The target is a bacterial DUF3791 domain-containing protein, possibly a single domain of it.

Target sequence: MSESTQIIYMQTRLVRLMSEETGASIAAVATQFKEQGVFHYIKRMWDLFHIEGDQAVLEDIRQYLKSKGV

Starting nanobody, numbered sequentially along the chain: QVQLQESGGGLVQAGGSLRLSCAASGSVRFITVAGWYRQAPGKQRELLASISAAGGKLYADSVKDRFTISRDNAKNTVYLQINSLKPEDTAVYYCNSDAVLSGSSTGDYWGQGTQVTVSS

The two are predicted to dock like this:
């Protein structure tokens, strides 16, 4: 499986996990991720994120969003 | 606007150590993700270390035993501790950040670089 496909799978999985934890719809989370640059952030940090567990990556994304004032 | 400034470079003997600093200024409240790079004359810029928003760290294999990245959020500063220096570590060292200003979600911000010269 290509690296770009693996990144897309992680991006998709994290949208679902965030939706489950916050109660926001999938569409609302995906919109937030796009508007705040979370999808790009996942790509940039892929070398770290792919060896971490999903909950560690999700916490990193929460800190990232907090730093942007969300 | 974001400005990054590296410091802490200089001339050092082989086996020595330096601590490089990258300070963010302007309207930046926080460095979200940062990386350290270096470039020697005639070579491509290479990534050495990255630190994530939550403090996760990634190192290039060539330096992972000798270099340590860290961040002090209160000072808006990222550090690179470079130990056991060798002449081949001679380069200009740059910091890079995806720091956000006024709603920008992307952007590469670079400092001017700090020279590290390792003598035998």
């Amino acid at each position: 499986m290509s690296e770009s496909t693996q990144i897309i799978y992680m991006q998709t999985r994290l949208v679902r996990l965030m939706s489950e934890e916050t109660g926001a719809s999938i569409a609302a989370v995906a919109t937030q991720f796009k508007e705040q640059g979370v999808f790009h952030y996942i790509k940039r940090m892929w070398d770290l994120f792919h060896i971490e567990g999903d909950q560690a990556v999700l916490e990193d994304i929460r800190q990232y969003l907090k730093s942007k004032g969300v | 606007q974001v400005q990054l400034q590296e410091s802490g470079g200089g001339l050092v003997q082989a086996g020595g150590s330096l601590r490089l600093s990258c300070a963010a200024s302007g309207s930046v409240r926080f460095i979200t993700v940062a990386g350290w790079y270096r470039q020697a004359p005639g070579k491509q810029r290479e990534l050495l270390a990255s630190i994530s928003a939550a403090g996760g760290k990634l190192y290039a294999d060539s330096v992972k035993d000798r270099f340590t990245i860290s961040r002090d959020n209160a000072k808006n500063t990222v550090y690179l501790q470079i130990n056991s220096l060798k002449p081949e570590d001679t380069a200009v060292y740059y910091c890079n950040s995806d720091a956000v200003l006024s709603g920008s979600s992307t952007g590469d911000y670079w400092g001017q670089g700090t020279q590290v010269t390792v003598s035998s």

All complexes described here are computer models, and the binding outcomes drawn from them are predictions, not measurements.

## Step 1: positions 30, 53 and 58

The nanobody receives Phe30 to Tyr in CDR1, with Ala53 to Lys and Leu58 to Lys in CDR2. Predicted affinity is much lower, and the starting design remains the incumbent.

Ala53 hydrogen-bonds through its backbone to target Tyr41 and nestles against Gln63 and Tyr64. Leu58 rests against target Asp47, while Phe30 grazes target Ser67. The variant cannot be placed reliably. A long, charged lysine may suit the partly aromatic site at 53 poorly, but no replacement is tested alone.

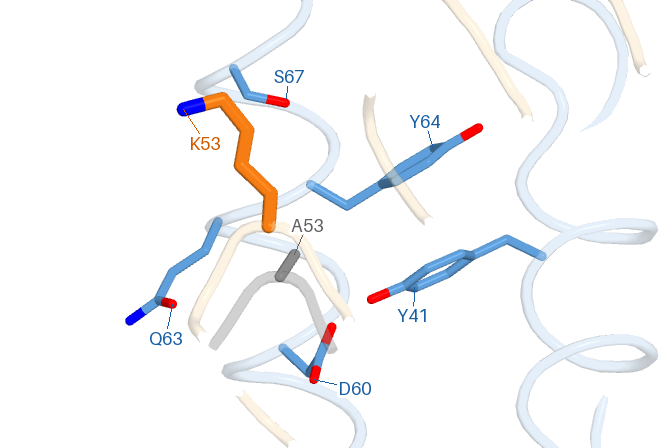
Ala53 to Lys near target Tyr41, Gln63 and Tyr64, with the old side chain gray, the new one orange and target residues blue. In every panel, a dashed line is a polar contact in that particular model; the text follows the consensus of the predictions, so the two can differ.

## Step 2: positions 54, 56 and 105

Ala54 to Ile and Gly56 to Arg in CDR2 accompany Ser105 to Gly in CDR3. This variant is expected to be a far weaker binder and is dropped.

In the incumbent, Ala54 touches target Asp60 and Gln63, with a backbone hydrogen bond to Asp60. Gly56 and Ser105 only skim target Leu48 and Lys68, respectively. No dependable complex emerges, perhaps because two large side chains crowd a closely approaching loop.

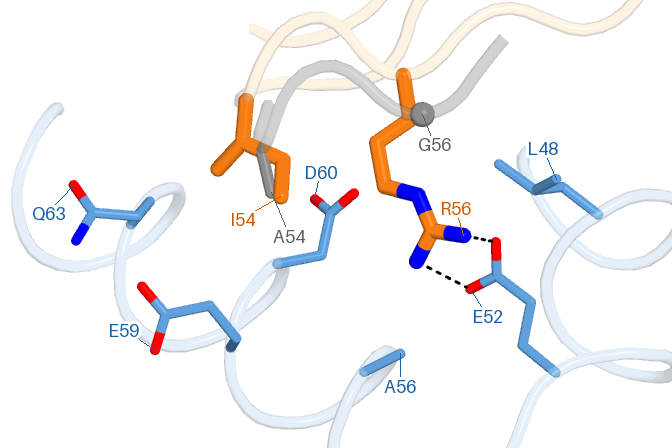
Ala54 to Ile and Gly56 to Arg, with target Leu48, Glu52, Asp60 and Gln63.

## Step 3: position 96

Asn96 to Trp, in CDR3, leaves predicted affinity about the same, and the incumbent stays.

The asparagine's hydrogen bond to target Arg44 gives way to tryptophan packing against that residue, while binder Val33 loses its own Arg44 contact. Aromatic rings pair well with arginine, so the gain may roughly offset the losses.

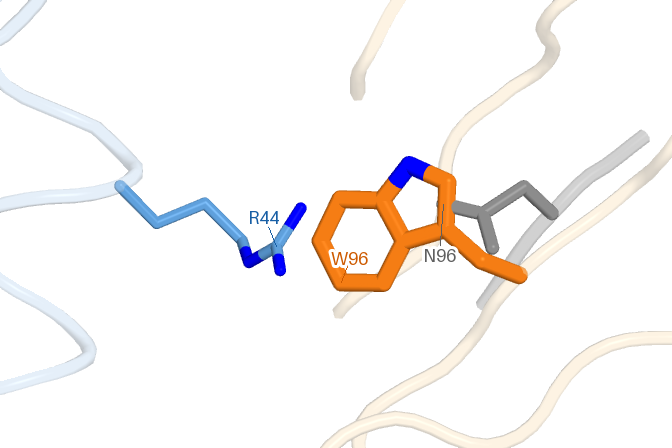
Asn96 to Trp beside target Arg44.

## Step 4: positions 52, 53 and 104

With Ser52 to Glu, Ala53 to Leu and Ser104 to Asp, predicted affinity is far lower. None is kept.

Ser52 in CDR2 hydrogen-bonds to target Asp60, next to the Ala53 contacts, whereas Ser104 in CDR3 has no lasting partner. The variant's binding mode is uncertain. Glutamate would replace a hydrogen-bond donor with a like charge beside Asp60, a plausible but unisolated cause.

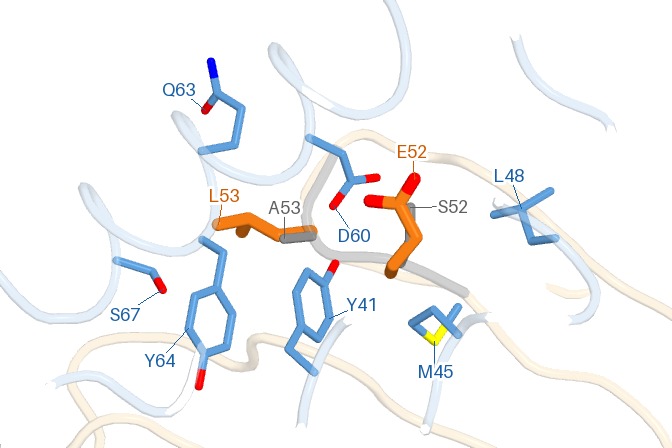
Ala53 to Leu and Ser52 to Glu, overlaid on the earlier design's pose near target Tyr41, Asp60 and Tyr64.

## Step 5: position 104

Ser104 to Gly makes essentially no difference to predicted affinity and is not adopted.

Neither residue contacts the target consistently, so the serine hydroxyl appears dispensable here.

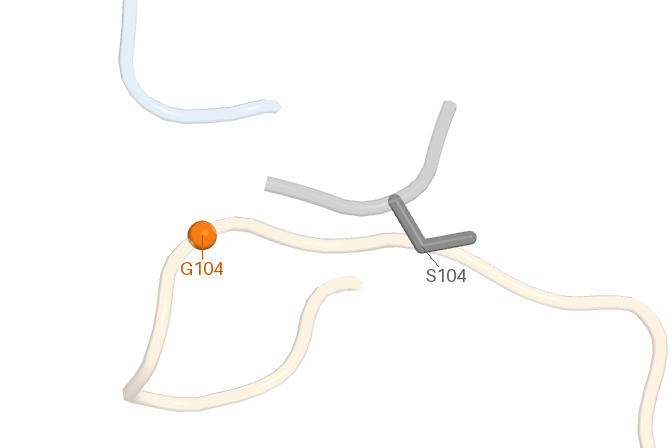
Ser104 to Gly, with the old binder overlaid on the new pose and no target residue near enough to draw.

## Step 6: positions 52, 53 and 97

Ser52 to Leu, Ala53 to Tyr and Ser97 to Gln together give what is expected to be a much weaker binder. The incumbent holds.

Modelling yields no trustworthy arrangement. Leucine cannot reproduce the serine's hydrogen bond to target Asp60, and tyrosine may be too large for the space beside target Tyr41 and Tyr64. Ser97, in CDR3, has only a glancing contact with target Arg44 to lose.

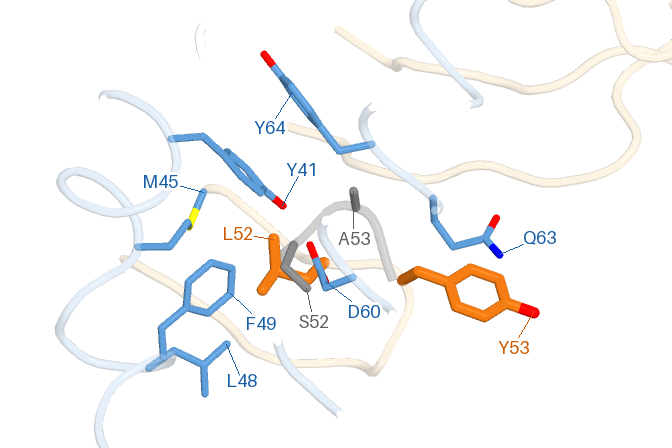
Ser52 to Leu and Ala53 to Tyr among target Tyr41, Met45, Asp60 and Tyr64.

## Step 7: position 58

Leu58 changes to His, and predicted affinity is higher. This design becomes the incumbent.

Leucine contacts only target Asp47, whereas histidine lies against both Asp47 and Leu48. Its flat, polar ring plausibly suits a patch where a carboxylate adjoins a hydrocarbon side chain.

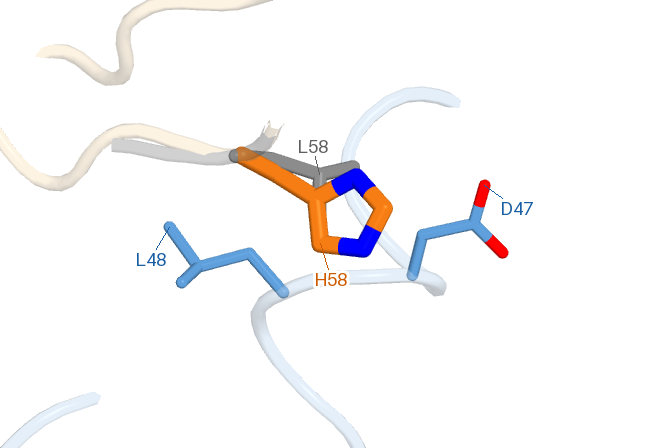
Leu58 to His beside target Asp47 and Leu48.

## Step 8: positions 33 and 53

Val33 to Ala in CDR1 is paired with Ala53 to Ile. The result is expected to be a stronger binder, and both carry forward.

Position 33 keeps target Tyr41 and Arg44 and exchanges Tyr64 for Met45. Ile53 retains the backbone bond to target Tyr41 and the packing with Gln63 and Tyr64, although positions 53 and 54 lose backbone bonds to Asp60. Elsewhere, binder Thr32 gains contact with target Tyr64, Ser52 with target Met45, and Asp98 a hydrogen bond to target His40.

Shrinking one side chain while enlarging another may seat the loops better, but their separate contributions are unknown.

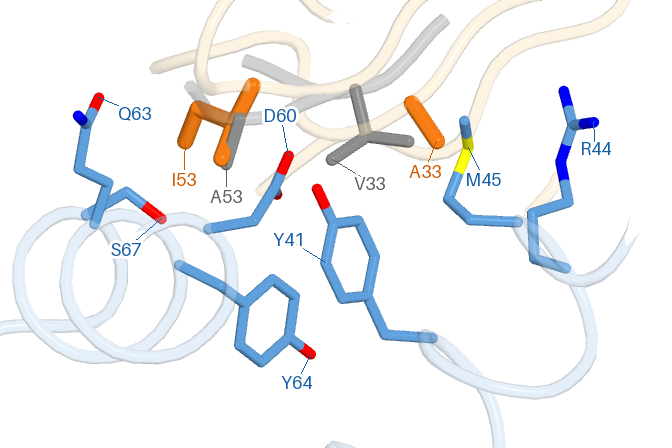
Ala53 to Ile and Val33 to Ala, with target Tyr41, Arg44, Met45, Gln63 and Tyr64.

## Step 9: positions 52 and 58

After Ser52 to Tyr and His58 to Phe, predicted affinity is sharply lower, so the pair is discarded.

Ser52 fits against target Met45 while bonding to Asp60, and His58 covers target Asp47 and Leu48. The variant finds no convincing fit. Tyrosine probably overfills the serine's space, and phenylalanine lacks histidine's polarity; either could matter.

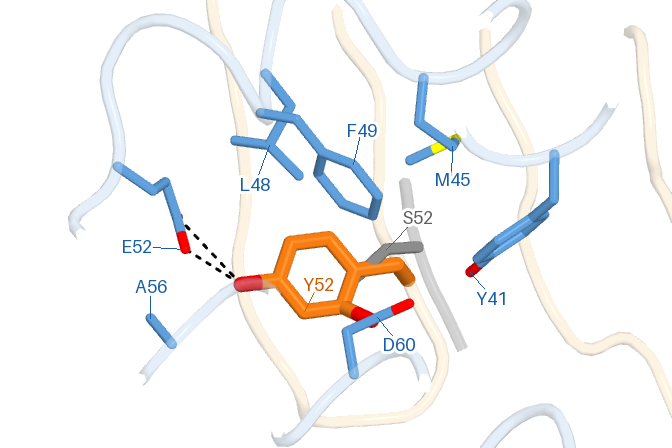
Ser52 to Tyr near target Met45, Leu48 and Asp60.

## Step 10: positions 30, 32 and 35

CDR1 takes Phe30 to Glu, Thr32 to Pro and Gly35 to Thr. A far weaker binder is expected, and the incumbent is unchanged.

Thr32 lies against target Tyr41 and Tyr64, but proline merely brushes Ser67. Contact between position 30 and target Ser67 fades, and Thr35 adds only a faint touch of target Met45. Binder Ala33 and Asn96 lose interactions with target Arg44, and Ser52 with Met45, although Ala54 regains its bond to target Asp60. Such scattered changes suggest a shifted loop, possibly reflecting proline's rigid backbone.

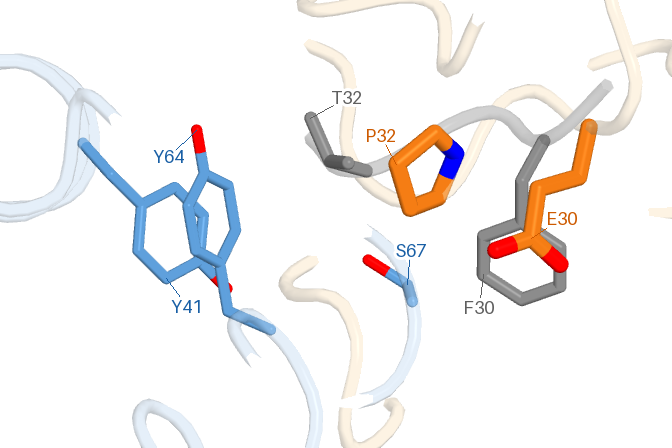
Thr32 to Pro and Phe30 to Glu, with target Tyr41, Tyr64 and Ser67.

## Step 11: positions 29, 54 and 56

Predicted affinity is much lower when Arg29 to His, Ala54 to Pro and Gly56 to Asp are combined. They are set aside.

Arg29 in CDR1 hydrogen-bonds to the backbone of target Ser67, Ala54 touches target Asp60, and Gly56 sits near target Leu48. The new complex is too uncertain to interpret. Histidine may lack arginine's reach, proline restricts the backbone, and aspartate adds negative charge near an acidic surface.

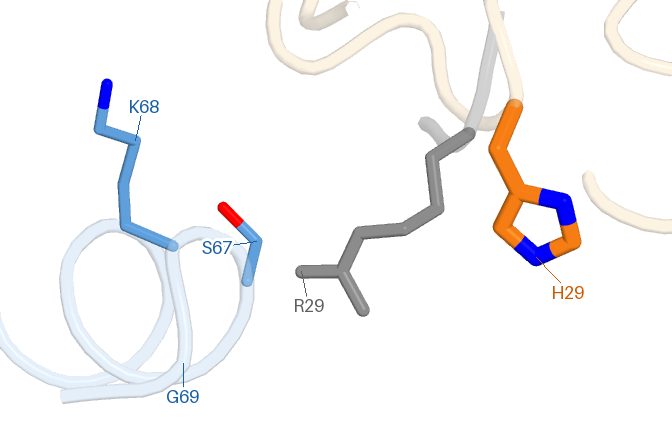
Arg29 to His, overlaid on the earlier design's pose beside target Ser67, Lys68 and Gly69.

## Step 12: position 51

Ile51 to Tyr, in CDR2, is expected to make a much weaker binder and is rejected.

Both side chains scarcely reach target Met45. However, binder Thr32 loses target Tyr64 and Ala33 loses target Arg44 and Met45, while Ala54 recovers its backbone bond to target Asp60. The damage therefore seems indirect: the larger ring may disturb the support for neighbouring loops.

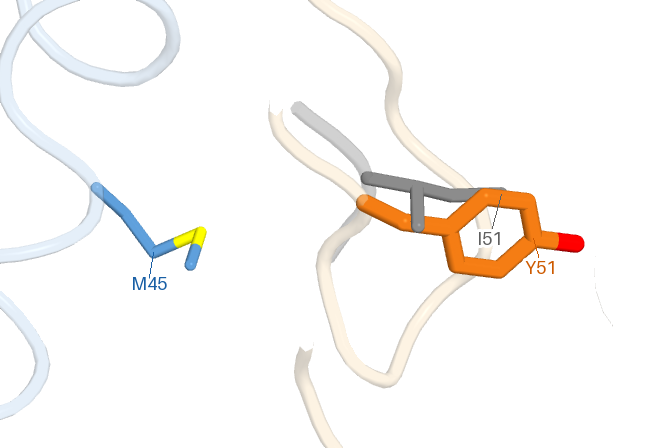
Ile51 to Tyr near target Met45.

## Step 13: positions 30, 52 and 53

The replacements are Phe30 to Glu, Ser52 to Tyr and Ile53 to Gln. Predicted affinity is far lower, leaving the incumbent in place.

No credible docking results. The side chains removed contact target Ser67 (Phe30), Met45 and Asp60 (Ser52), and Gln63 and Tyr64 (Ile53). Every larger residue tried at 52 has accompanied a steep predicted loss, which suggests limited room, though other replacements were always present.

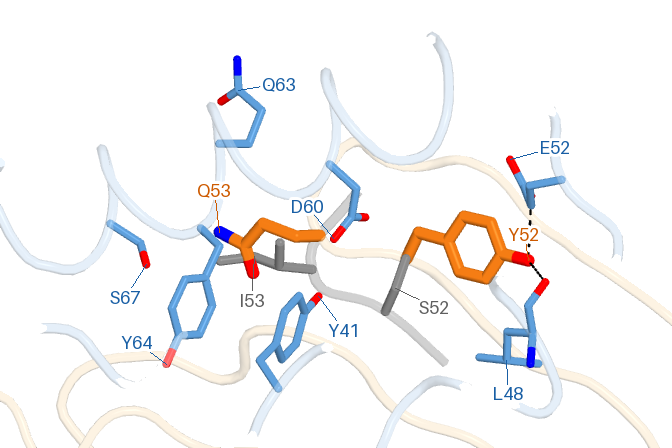
Ile53 to Gln and Ser52 to Tyr, with target Tyr41, Asp60, Gln63 and Tyr64.

## Step 14: positions 57 and 97

Lys57 to Asn in CDR2 with Ser97 to Trp gives lower predicted affinity, and neither is retained.

Before and after, position 57 only grazes target Leu48, and position 97 target Arg44. The contacts do not explain the decline.

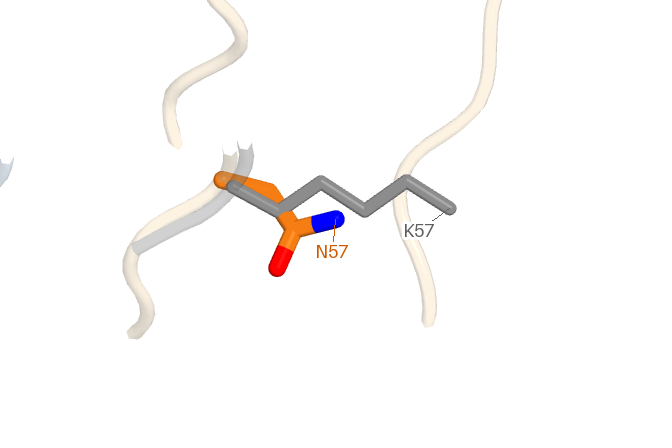
Lys57 to Asn, with no target residue close enough to show.

## Step 15: positions 30 and 57

A design with Phe30 to Asn and Lys57 to Ala is expected to be a stronger binder. It takes over as the incumbent.

Asn30 keeps the contact with target Ser67 and adds a hydrogen bond, a natural pairing of amide and hydroxyl. Binder Arg29 also gains a bond to the backbone of target Lys68. Ala57, like the lysine, hardly touches target Leu48. The new bonds may help, but the two replacements cannot be separated.

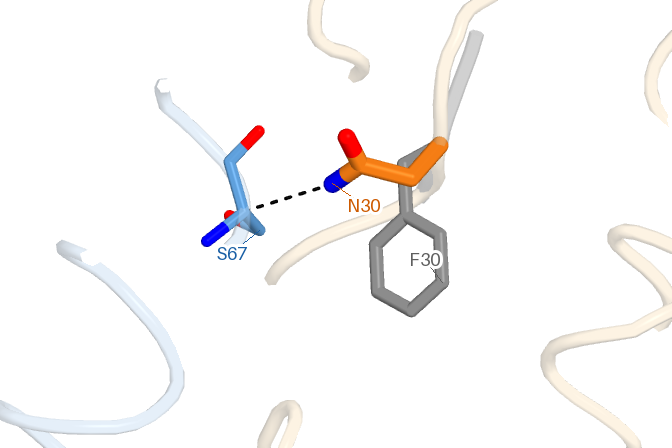
Phe30 to Asn beside target Ser67.

## Step 16: positions 30, 104 and 108

Asn30 to Ala joins Ser104 to Leu and, in CDR3, Asp108 to Asn. Predicted affinity is higher, and all three enter the incumbent.

Ala30 gives up the hydrogen bond to target Ser67, and Asn108 the salt bridge with target Arg44. Position 104, which by now bonds through its backbone to target Lys68, keeps that bond as leucine. Binder Arg29 loses its Lys68 bond, and Asp98 some packing with Arg44. These losses cannot account for the improvement, but they suggest that the polar contacts at 30 and 108 are dispensable.

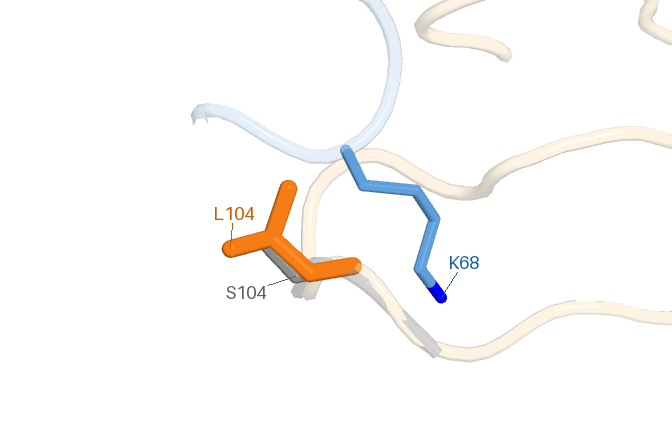
Ser104 to Leu beside target Lys68.

## Step 17: positions 56, 98 and 100

Gly56 to Leu comes with Asp98 to Trp and Val100 to Ile in CDR3. The variant is expected to be a far weaker binder and is not kept.

Leu56 reaches target Phe49 and Glu52, Ile100 adds target Ser67 to its Lys68 contact, and binder Ile53 and Ala54 gain contacts with target Asp60. However, Trp98 only leans on target Arg44, where aspartate formed a salt bridge. Binder Ala33, Ser52 and Asn96 also lose interactions with target Tyr41, Met45 and Arg44, respectively. The added packing apparently fails to compensate for disruption at the centre.

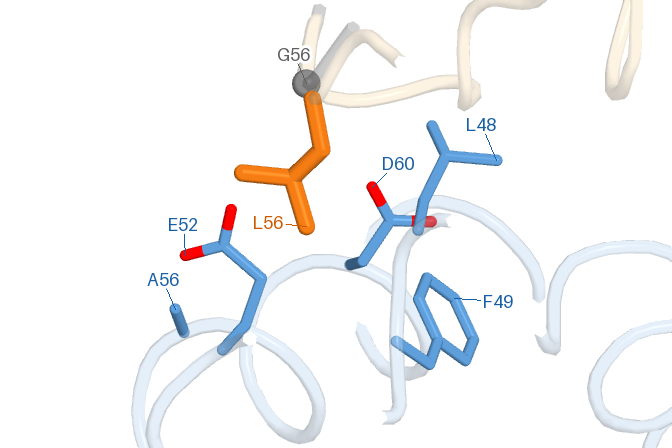
Gly56 to Leu near target Leu48, Phe49 and Glu52.

## The resulting design

The best design overall comes from step 16: QVQLQESGGGLVQAGGSLRLSCAASGSVRAITAAGWYRQAPGKQRELLASISIAGGAHYADSVKDRFTISRDNAKNTVYLQINSLKPEDTAVYYCNSDAVLSGLSTGNYWGQGTQVTVSS

It differs from the start at Ala30, Ala33, Ile53, Ala57, His58, Leu104 and Asn108. Its predicted affinity is much higher, and its interface is modelled with confidence.

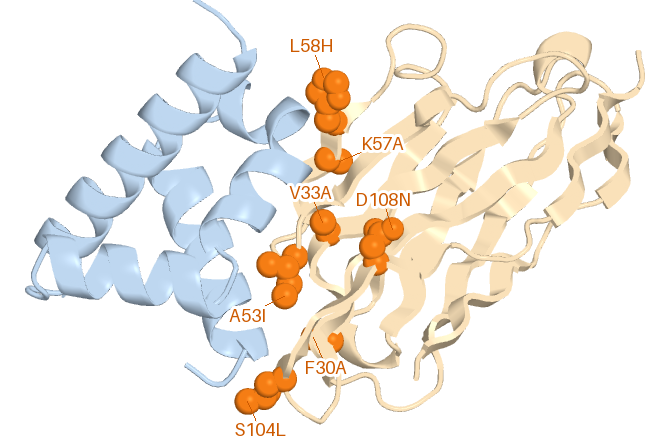
The final complex, with the target pale blue, the binder pale orange and side chains that differ from the start as orange spheres.

## What the target wants

The predictions favor a close fit around target Tyr41, Met45 and Tyr64, supplied by binder Thr32, a small Ala33 and a branched, hydrophobic Ile53. Target Asp60 is served by a small hydrogen-bond donor at 52 and a compact Ala54, while target Asp47 and Leu48 prefer histidine to leucine at 58.

Target Arg44 pairs with acidic Asp98 and with Asn96, where tryptophan was also tolerated. At the edge, binder Arg29 bonds to the backbone of target Ser67, while Val100, Thr106 and the Leu104 backbone hold target Lys68.

The predictions argue against tyrosine at 51. Less certainly, because these changes came in groups, they disfavor enlarging 52, 54 or 56, proline at 32, glutamate at 30, and removing the charge at 98. Preserving the central fit appears to matter more than adding contacts around it.